A binder to this site on the thiosulfate sulfurtransferase GlpE faced a surface of mixed chemistry. Acidic and basic side chains lay close together, flanked by leucine, methionine and exposed backbone, so charged and nonpolar groups had to be accommodated side by side. All effects described here were calculated from models of the interface, and none was measured in the laboratory.

The target sequence was: MNLLARIFGGKPADPDDWVEAADLAALLKSKTPPVIVDVRGPGEFSGPVGHIASARNIPLNQFPNHIAKLVAEPRALVLVCHSDRRSAAAAKMLRRAGRTKVAVLRGGMMGWRT

The starting antibody Fv was: VH: EVQLVESGGGLVQPGGSLRLSCAASEFTFSDYDMSWVRQAPGKGLEWVSVIGYSGNTDYADSVKGRFTISRDNSKNTLYLQMNSLRAEDTGVYYCARLDDDTIAYWGQGTLVTVSS VL: DIQMTQSPSSLSASVGDRVTITCQASQDIISFLNWYQQKPGKAPKLLIFDATKLQTGVPSRFSASGSGTDFTFTISSLQPEDIATYYCHQDYTYPFTFGQGTRLEIK

Modelled complex:
Amino acid sequence: MNLLARIFGGKPADPDDWVEAADLAALLKSKTPPVIVDVRGPGEFSGPVGHIASARNIPLNQFPNHIAKLVAEPRALVLVCHSDRRSAAAAKMLRRAGRTKVAVLRGGMMGWRT
Amino acid sequence: EVQLVESGGGLVQPGGSLRLSCAASEFTFSDYDMSWVRQAPGKGLEWVSVIGYSGNTDYADSVKGRFTISRDNSKNTLYLQMNSLRAEDTGVYYCARLDDDTIAYWGQGTLVTVSS
Amino acid sequence: DIQMTQSPSSLSASVGDRVTITCQASQDIISFLNWYQQKPGKAPKLLIFDATKLQTGVPSRFSASGSGTDFTFTISSLQPEDIATYYCHQDYTYPFTFGQGTRLEIK
């Protein structure tokens, strides 16, 4: 079973369920990788810190316009920002809209090692 | 109480180099993102650079390619290597700890003067 | 980059006055806006984060409001020790940027 099932299916989660960078790197190599949504601004997404290659960029101030589509996404979602403050806010929006399977990359792109 | 103490400022000629240090104490340094912020004399504040707890870095456009932020977690020390210095780099350089991207705690600053 | 524009650039007020400083962001930053106080010769000090939340140890005469692009900082009753330059700062997206500052004097 994939790592996201362990994270979400275990103990009652705090509202900001987390995934560690090493675990996400492993998930990205799996047969059913999660959808990555990067909520940073476009300049950050294209900037020198880089982004996860498969990520979709949906800036946080535009995120409400995308909630319906993301709630309907059948794959696991992982949210990313520069640290994890913006992505935690986006995760709360999705959970309030009924999306139960969403995680936040702890430490964001500043914590991303691979 | 968070303590951040900068050192290494001084007078340097244009084109020269300088290395700033920031000694951190009273918190777990390795858990936090850290930043440098500068202030030209009589002017406002300008973000310079950030380093994540895992070592990823970012820079203001005005210093990219000239400045390098680094950290040594075993010494609880943040660094700023400044190369190819220009007159406009003159100012007080503050070390800062980020709490969830918010610049929450500041050191006292160290003065860098770039002058012929 | 997000430009942060403060108004006014400077002001004078009497002890006991209500003081208001505004900050405008060039794009929507939600509530990712902080306020700093810098006394002469000193490092900046965080007063307010997340647009409205007081940092620990900050007197209750300081407050702030706003979201989106328009933000307001208020001192309800000015004290002599409030002489400083005040800065707004966005931490919504890199590069993080400051307003140009507002110098507050007691007349």

Residues are numbered sequentially along each chain, not by an antibody numbering scheme.

The first step, light-chain Y92F, altered a tyrosine that lay against target Leu60, Asn61 and Arg86 and hydrogen-bonded to Asn61. Predicted binding was essentially unchanged, and the starting design remained the current lead. Phenylalanine lost the bonds to Asn61 but kept the packing and a backbone hydrogen bond to Arg86, suggesting that the hydroxyl was dispensable.

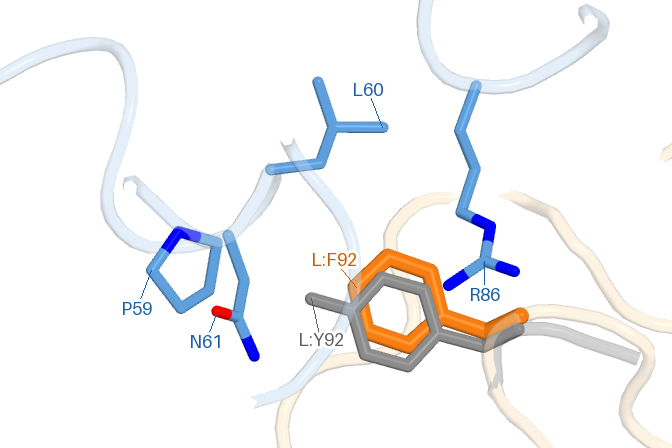
Light-chain Y92F is shown with the old side chain in gray, the new in orange and target Pro59, Leu60, Asn61 and Arg86 in blue. Throughout, dashed lines are the polar contacts of just the one model drawn; the discussion ignores those that don't recur across predictions.

Light-chain Y94R replaced a tyrosine that rested on target His82 and bonded through its backbone to target Glu44. The modelled interaction got much weaker. No reliable pose emerged, so the cause was uncertain, although a long cationic side chain may have been ill-suited to packing beside the histidine.

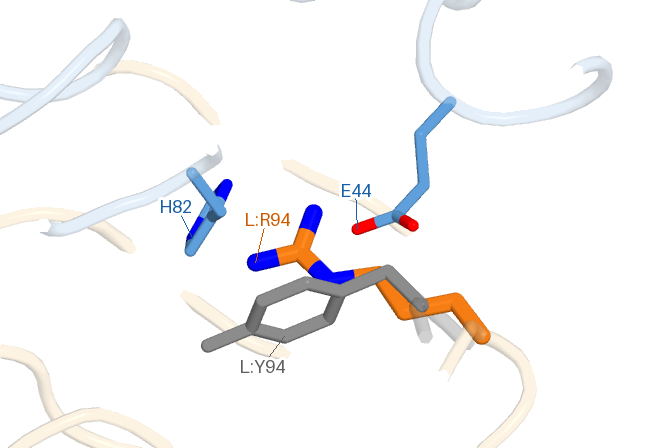
Light-chain Y94R is shown near target Glu44 and His82.

Light-chain Y92N returned to the tyrosine covering target Leu60, Asn61 and Arg86. The variant was predicted to bind far worse and could not be placed with confidence. Since phenylalanine had been tolerated, the small polar amide probably lacked the broad packing surface of a ring.

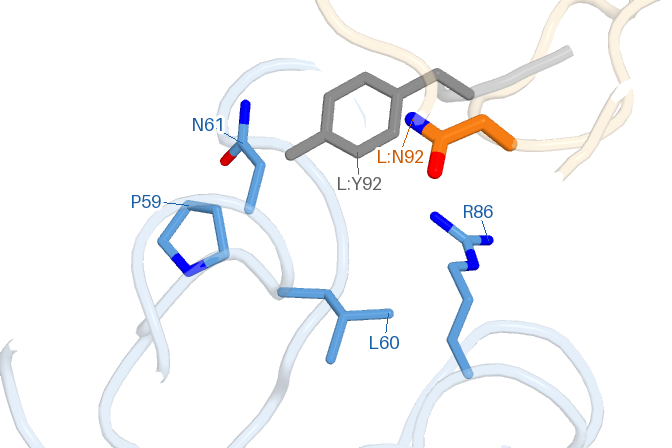
Light-chain Y92N is shown beside target Pro59, Leu60, Asn61 and Arg86.

The next step combined heavy-chain T102K with light-chain F32N. The threonine had hydrogen-bonded to target Arg85, and the phenylalanine had lain across target Leu60, Arg85 and Arg86. By the model, the pair was much less likely to bind. No dependable pose was found; either a lysine repelled by Arg85 or the loss of the ring could have been responsible.

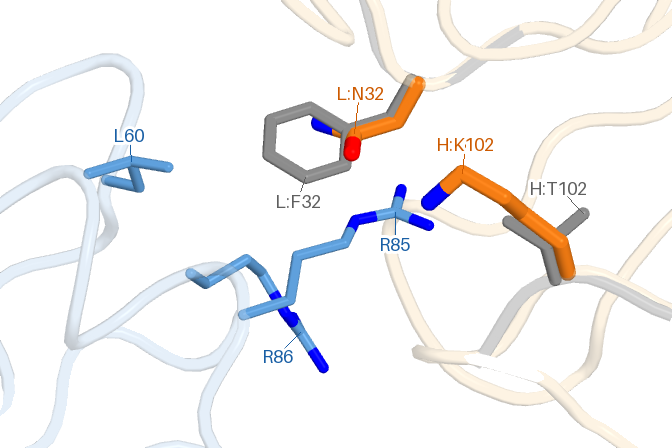
Heavy-chain T102K and light-chain F32N are overlaid on the earlier pose, with target Leu60, Arg85 and Arg86.

Light-chain T93E changed a threonine that hydrogen-bonded to target Glu44. Predicted binding was improved, and the variant became the current lead. The glutamate packed against Glu44 despite their like charges, and heavy-chain Thr102 lost its hydrogen bond to target Arg85. These contacts did not explain the gain.

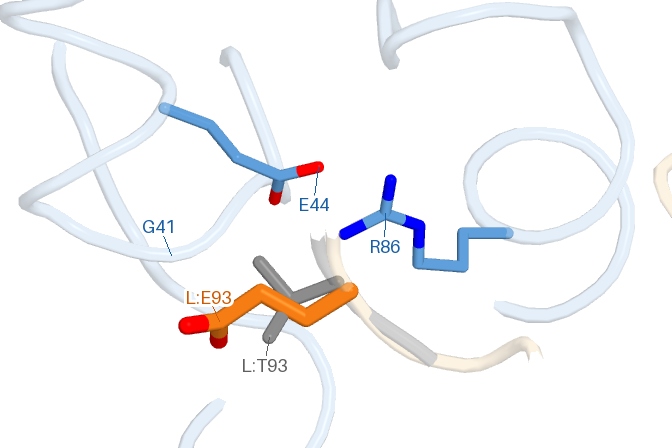
Light-chain T93E is shown with target Gly41, Glu44 and Arg86.

Light-chain D91G removed an aspartate that formed a salt bridge with target Arg85. The mutation was computed to be unfavorable. Glycine made no persistent contact with the target, which suggested that the charge pair had been contributing.

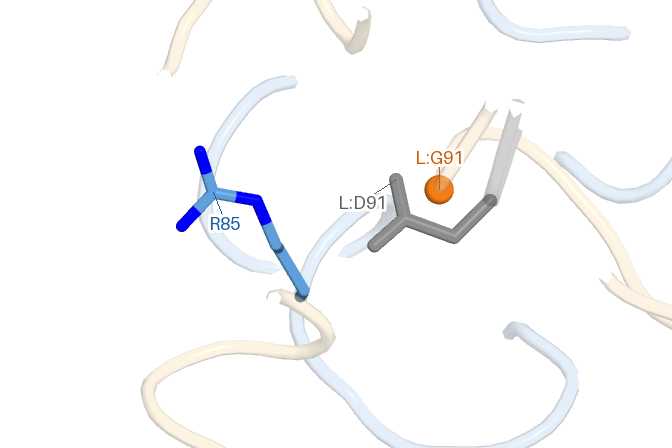
Light-chain D91G is shown opposite target Arg85.

Light-chain F32Y/Y94L altered both the ring on target Leu60, Arg85 and Arg86 and the tyrosine by target Glu44 and His82. This variant was predicted to bind worse than the current lead. Both new residues preserved the earlier contacts, leaving the loss unexplained and attributable to neither mutation individually.

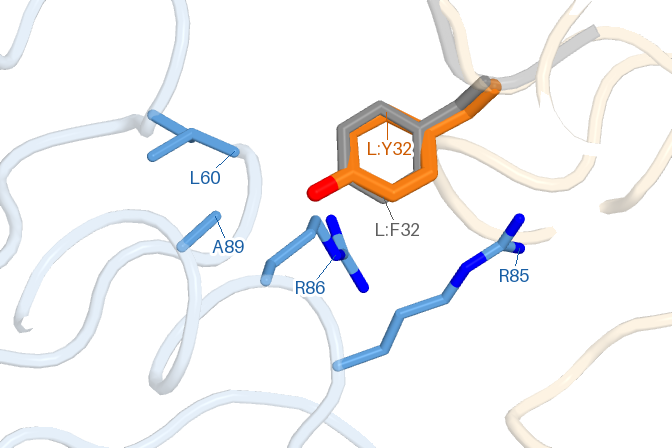
Light-chain F32Y is shown against target Leu60, Arg85, Arg86 and Ala89.

Heavy-chain S54R replaced a serine that, in the current lead, only grazed target Met110, Gly111 and Thr114. The modelled interaction stayed about the same, and the serine was retained. Arginine formed a salt bridge with target Glu20 and both packed on Gly111 and bonded to its backbone. The cost of desolvating and ordering a flexible side chain may have offset these additions.

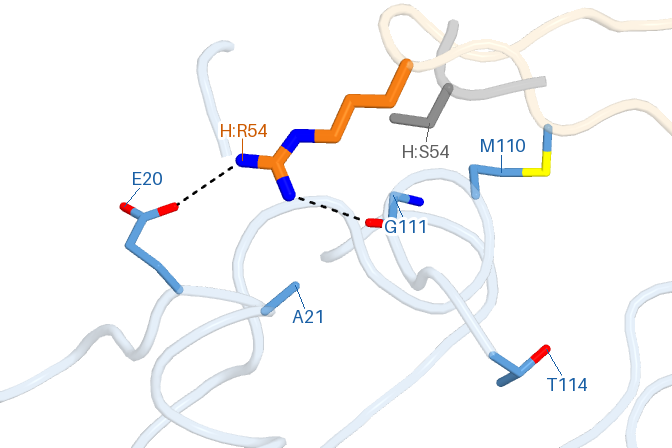
Heavy-chain S54R is shown with target Glu20, Ala21, Met110, Gly111 and Thr114.

Light-chain Y92K/Y94F exchanged two tyrosines, the first on target Leu60, Asn61 and Arg86 and the second by target Glu44 and His82. Predicted binding was sharply reduced, and the model settled on no trustworthy pose. Losing the ring at position 92 and placing a cation near Arg86 was a plausible cause, consistent with Y92N, but Y94F was never examined alone.

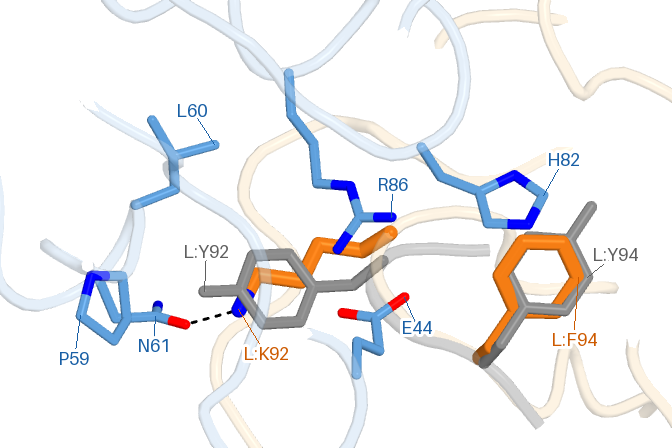
Light-chain Y92K/Y94F is shown with target Glu44, Pro59, Leu60, Asn61, His82 and Arg86.

Light-chain D91I put a branched hydrocarbon in place of the aspartate paired with target Arg85. The variant was less likely to bind, by the model. Like glycine, isoleucine found no stable contact, so the position appeared to need the carboxylate rather than bulk.

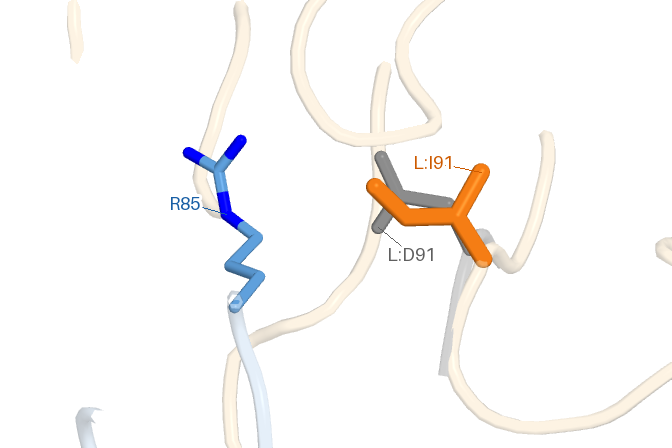
Light-chain D91I is shown opposite target Arg85.

Heavy-chain D101H changed an aspartate that hydrogen-bonded to target Ser83 and lay against target Arg85. The mutation was computed to be strongly unfavorable. Histidine touched both residues but made no hydrogen bond. Elsewhere, heavy-chain Asn56 lost a bond to the backbone of target Met110, while heavy-chain Val50, Tyr53 and Ser54 gained contacts. A compact acid probably suited this spot beside an arginine better than an imidazole did.

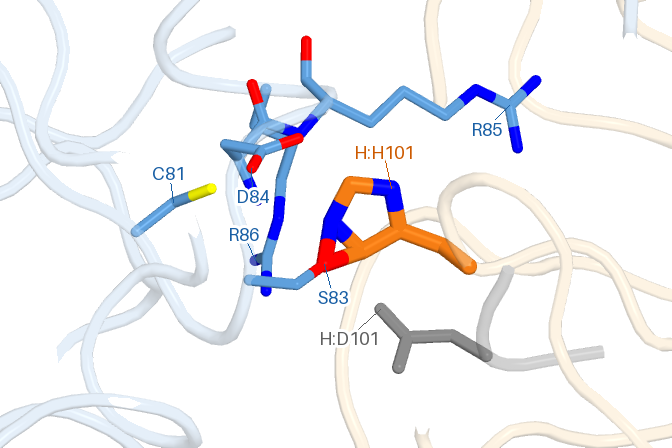
Heavy-chain D101H is shown with target Cys81, Ser83, Asp84, Arg85 and Arg86.

Heavy-chain D33M replaced an aspartate that had no lasting contact with the target. The modelled interaction got stronger, and this design took over as the current lead. The methionine packed on target Met110, so the gain likely came from giving that nonpolar side chain a nonpolar neighbor in place of an unused charge.

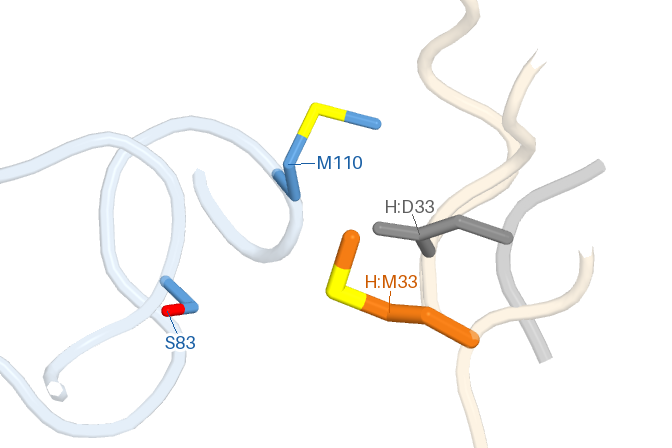
Heavy-chain D33M is shown near target Ser83 and Met110.

Heavy-chain D100R was then combined with light-chain Y94V. The aspartate had sat near the like-charged target Asp84, with a backbone hydrogen bond to target Arg6, and the tyrosine had contacted target Glu44 and His82. The double mutant was predicted to bind better and became the current lead. Arginine formed a salt bridge with Asp84, bonded to its backbone and packed on target Arg85, while valine preserved the tyrosine's contacts. Heavy-chain Asp101 also engaged His82, and heavy-chain Tyr53 gained a backbone bond to target Met110. Turning repulsion into attraction was an appealing explanation, but the two mutations were not separated.

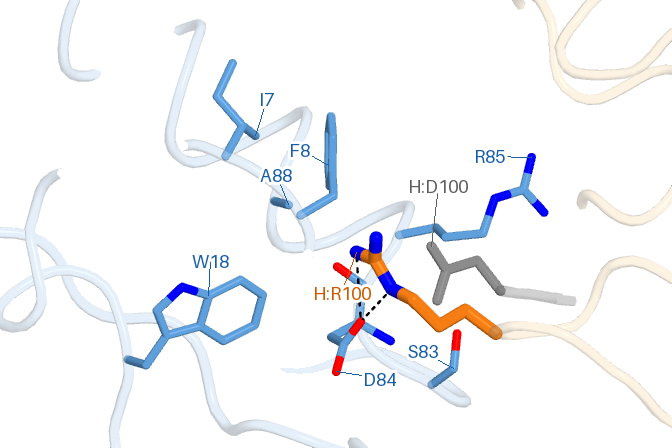
Heavy-chain D100R is shown with target Ile7, Phe8, Trp18, Ser83, Asp84, Arg85 and Ala88.

Another step paired heavy-chain D58F with light-chain V94P. The aspartate had merely brushed target Pro48, whereas the valine had packed on target Glu44 and His82 and bonded to Glu44 through its backbone. Predicted binding was reduced. Phenylalanine hardly reached target Pro48 and Val49, and proline, which lacks an amide hydrogen, kept only the packing on Glu44. Heavy-chain Asp101 traded His82 for a salt bridge with target Arg85, to which heavy-chain Thr102 no longer bonded. The lost backbone bond may have mattered, though neither mutation was isolated.

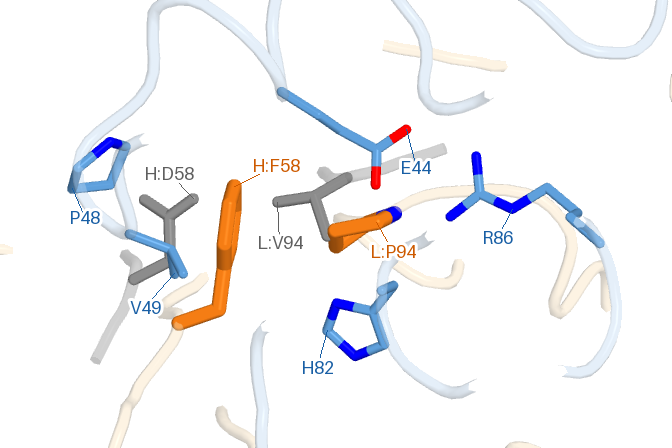
Heavy-chain D58F and light-chain V94P are shown with target Glu44, Pro48, Val49, His82 and Arg86.

Heavy-chain S54R was tried again, now that the serine hydrogen-bonded to the backbone of target Met110 and packed on target Gly111. The effect was computed to be roughly neutral, and the serine stayed. Arginine kept the Gly111 contact, lost the hydrogen bonds and approached the like-charged target Arg113. Together, the two attempts suggested a tolerant position.

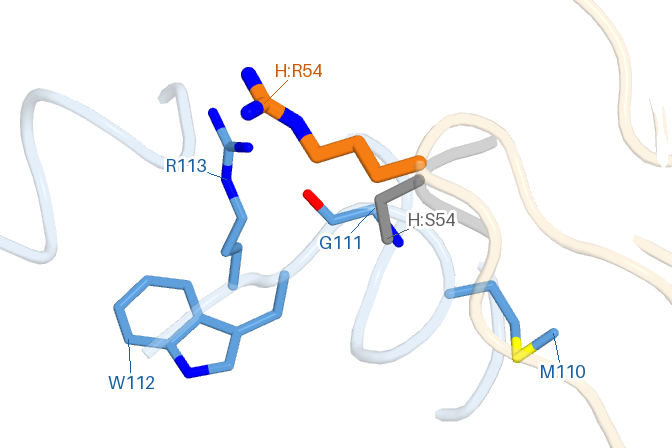
Heavy-chain S54R is shown with target Met110, Gly111, Trp112 and Arg113.

The best design overall carried heavy-chain D33M/D100R and light-chain T93E/Y94V. It was predicted to bind far better than the starting antibody, with a confidently modelled interface.

Its sequence was: VH: EVQLVESGGGLVQPGGSLRLSCAASEFTFSDYMMSWVRQAPGKGLEWVSVIGYSGNTDYADSVKGRFTISRDNSKNTLYLQMNSLRAEDTGVYYCARLDRDTIAYWGQGTLVTVSS VL: DIQMTQSPSSLSASVGDRVTITCQASQDIISFLNWYQQKPGKAPKLLIFDATKLQTGVPSRFSASGSGTDFTFTISSLQPEDIATYYCHQDYEVPFTFGQGTRLEIK

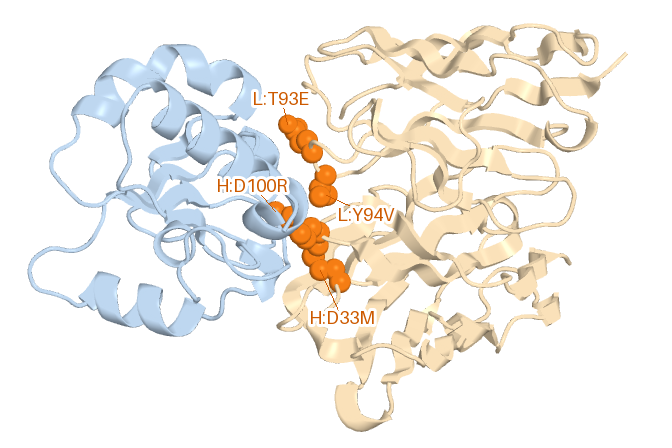
The final complex is shown with the target in pale blue, the binder in pale orange and the mutated side chains as orange spheres.

Taken together, the predictions favored acidic partners for the center of the site: light-chain Asp91 for target Arg85, which light-chain Asp50 also bridged in the final model, and heavy-chain Asp101 beside target His82 and Ser83. Target Leu60, Asn61 and Arg86 called for an aromatic ring at light-chain position 92, supported by light-chain Phe32. Target Met110 was best served by nonpolar packing from heavy-chain Met33, alongside heavy-chain Val50 and Tyr53. Light-chain Glu93 was favored for unclear reasons, and heavy-chain Arg100, opposite target Asp84, was favored in combination with light-chain Val94.

The predictions argued against removing the acids at light-chain position 91 or heavy-chain position 101, giving up the ring at light-chain position 92, or placing arginine at light-chain position 94. With less certainty, because they came only in pairs, they also disfavored proline at that position, asparagine at light-chain position 32 and lysines near the target's Arg85 and Arg86.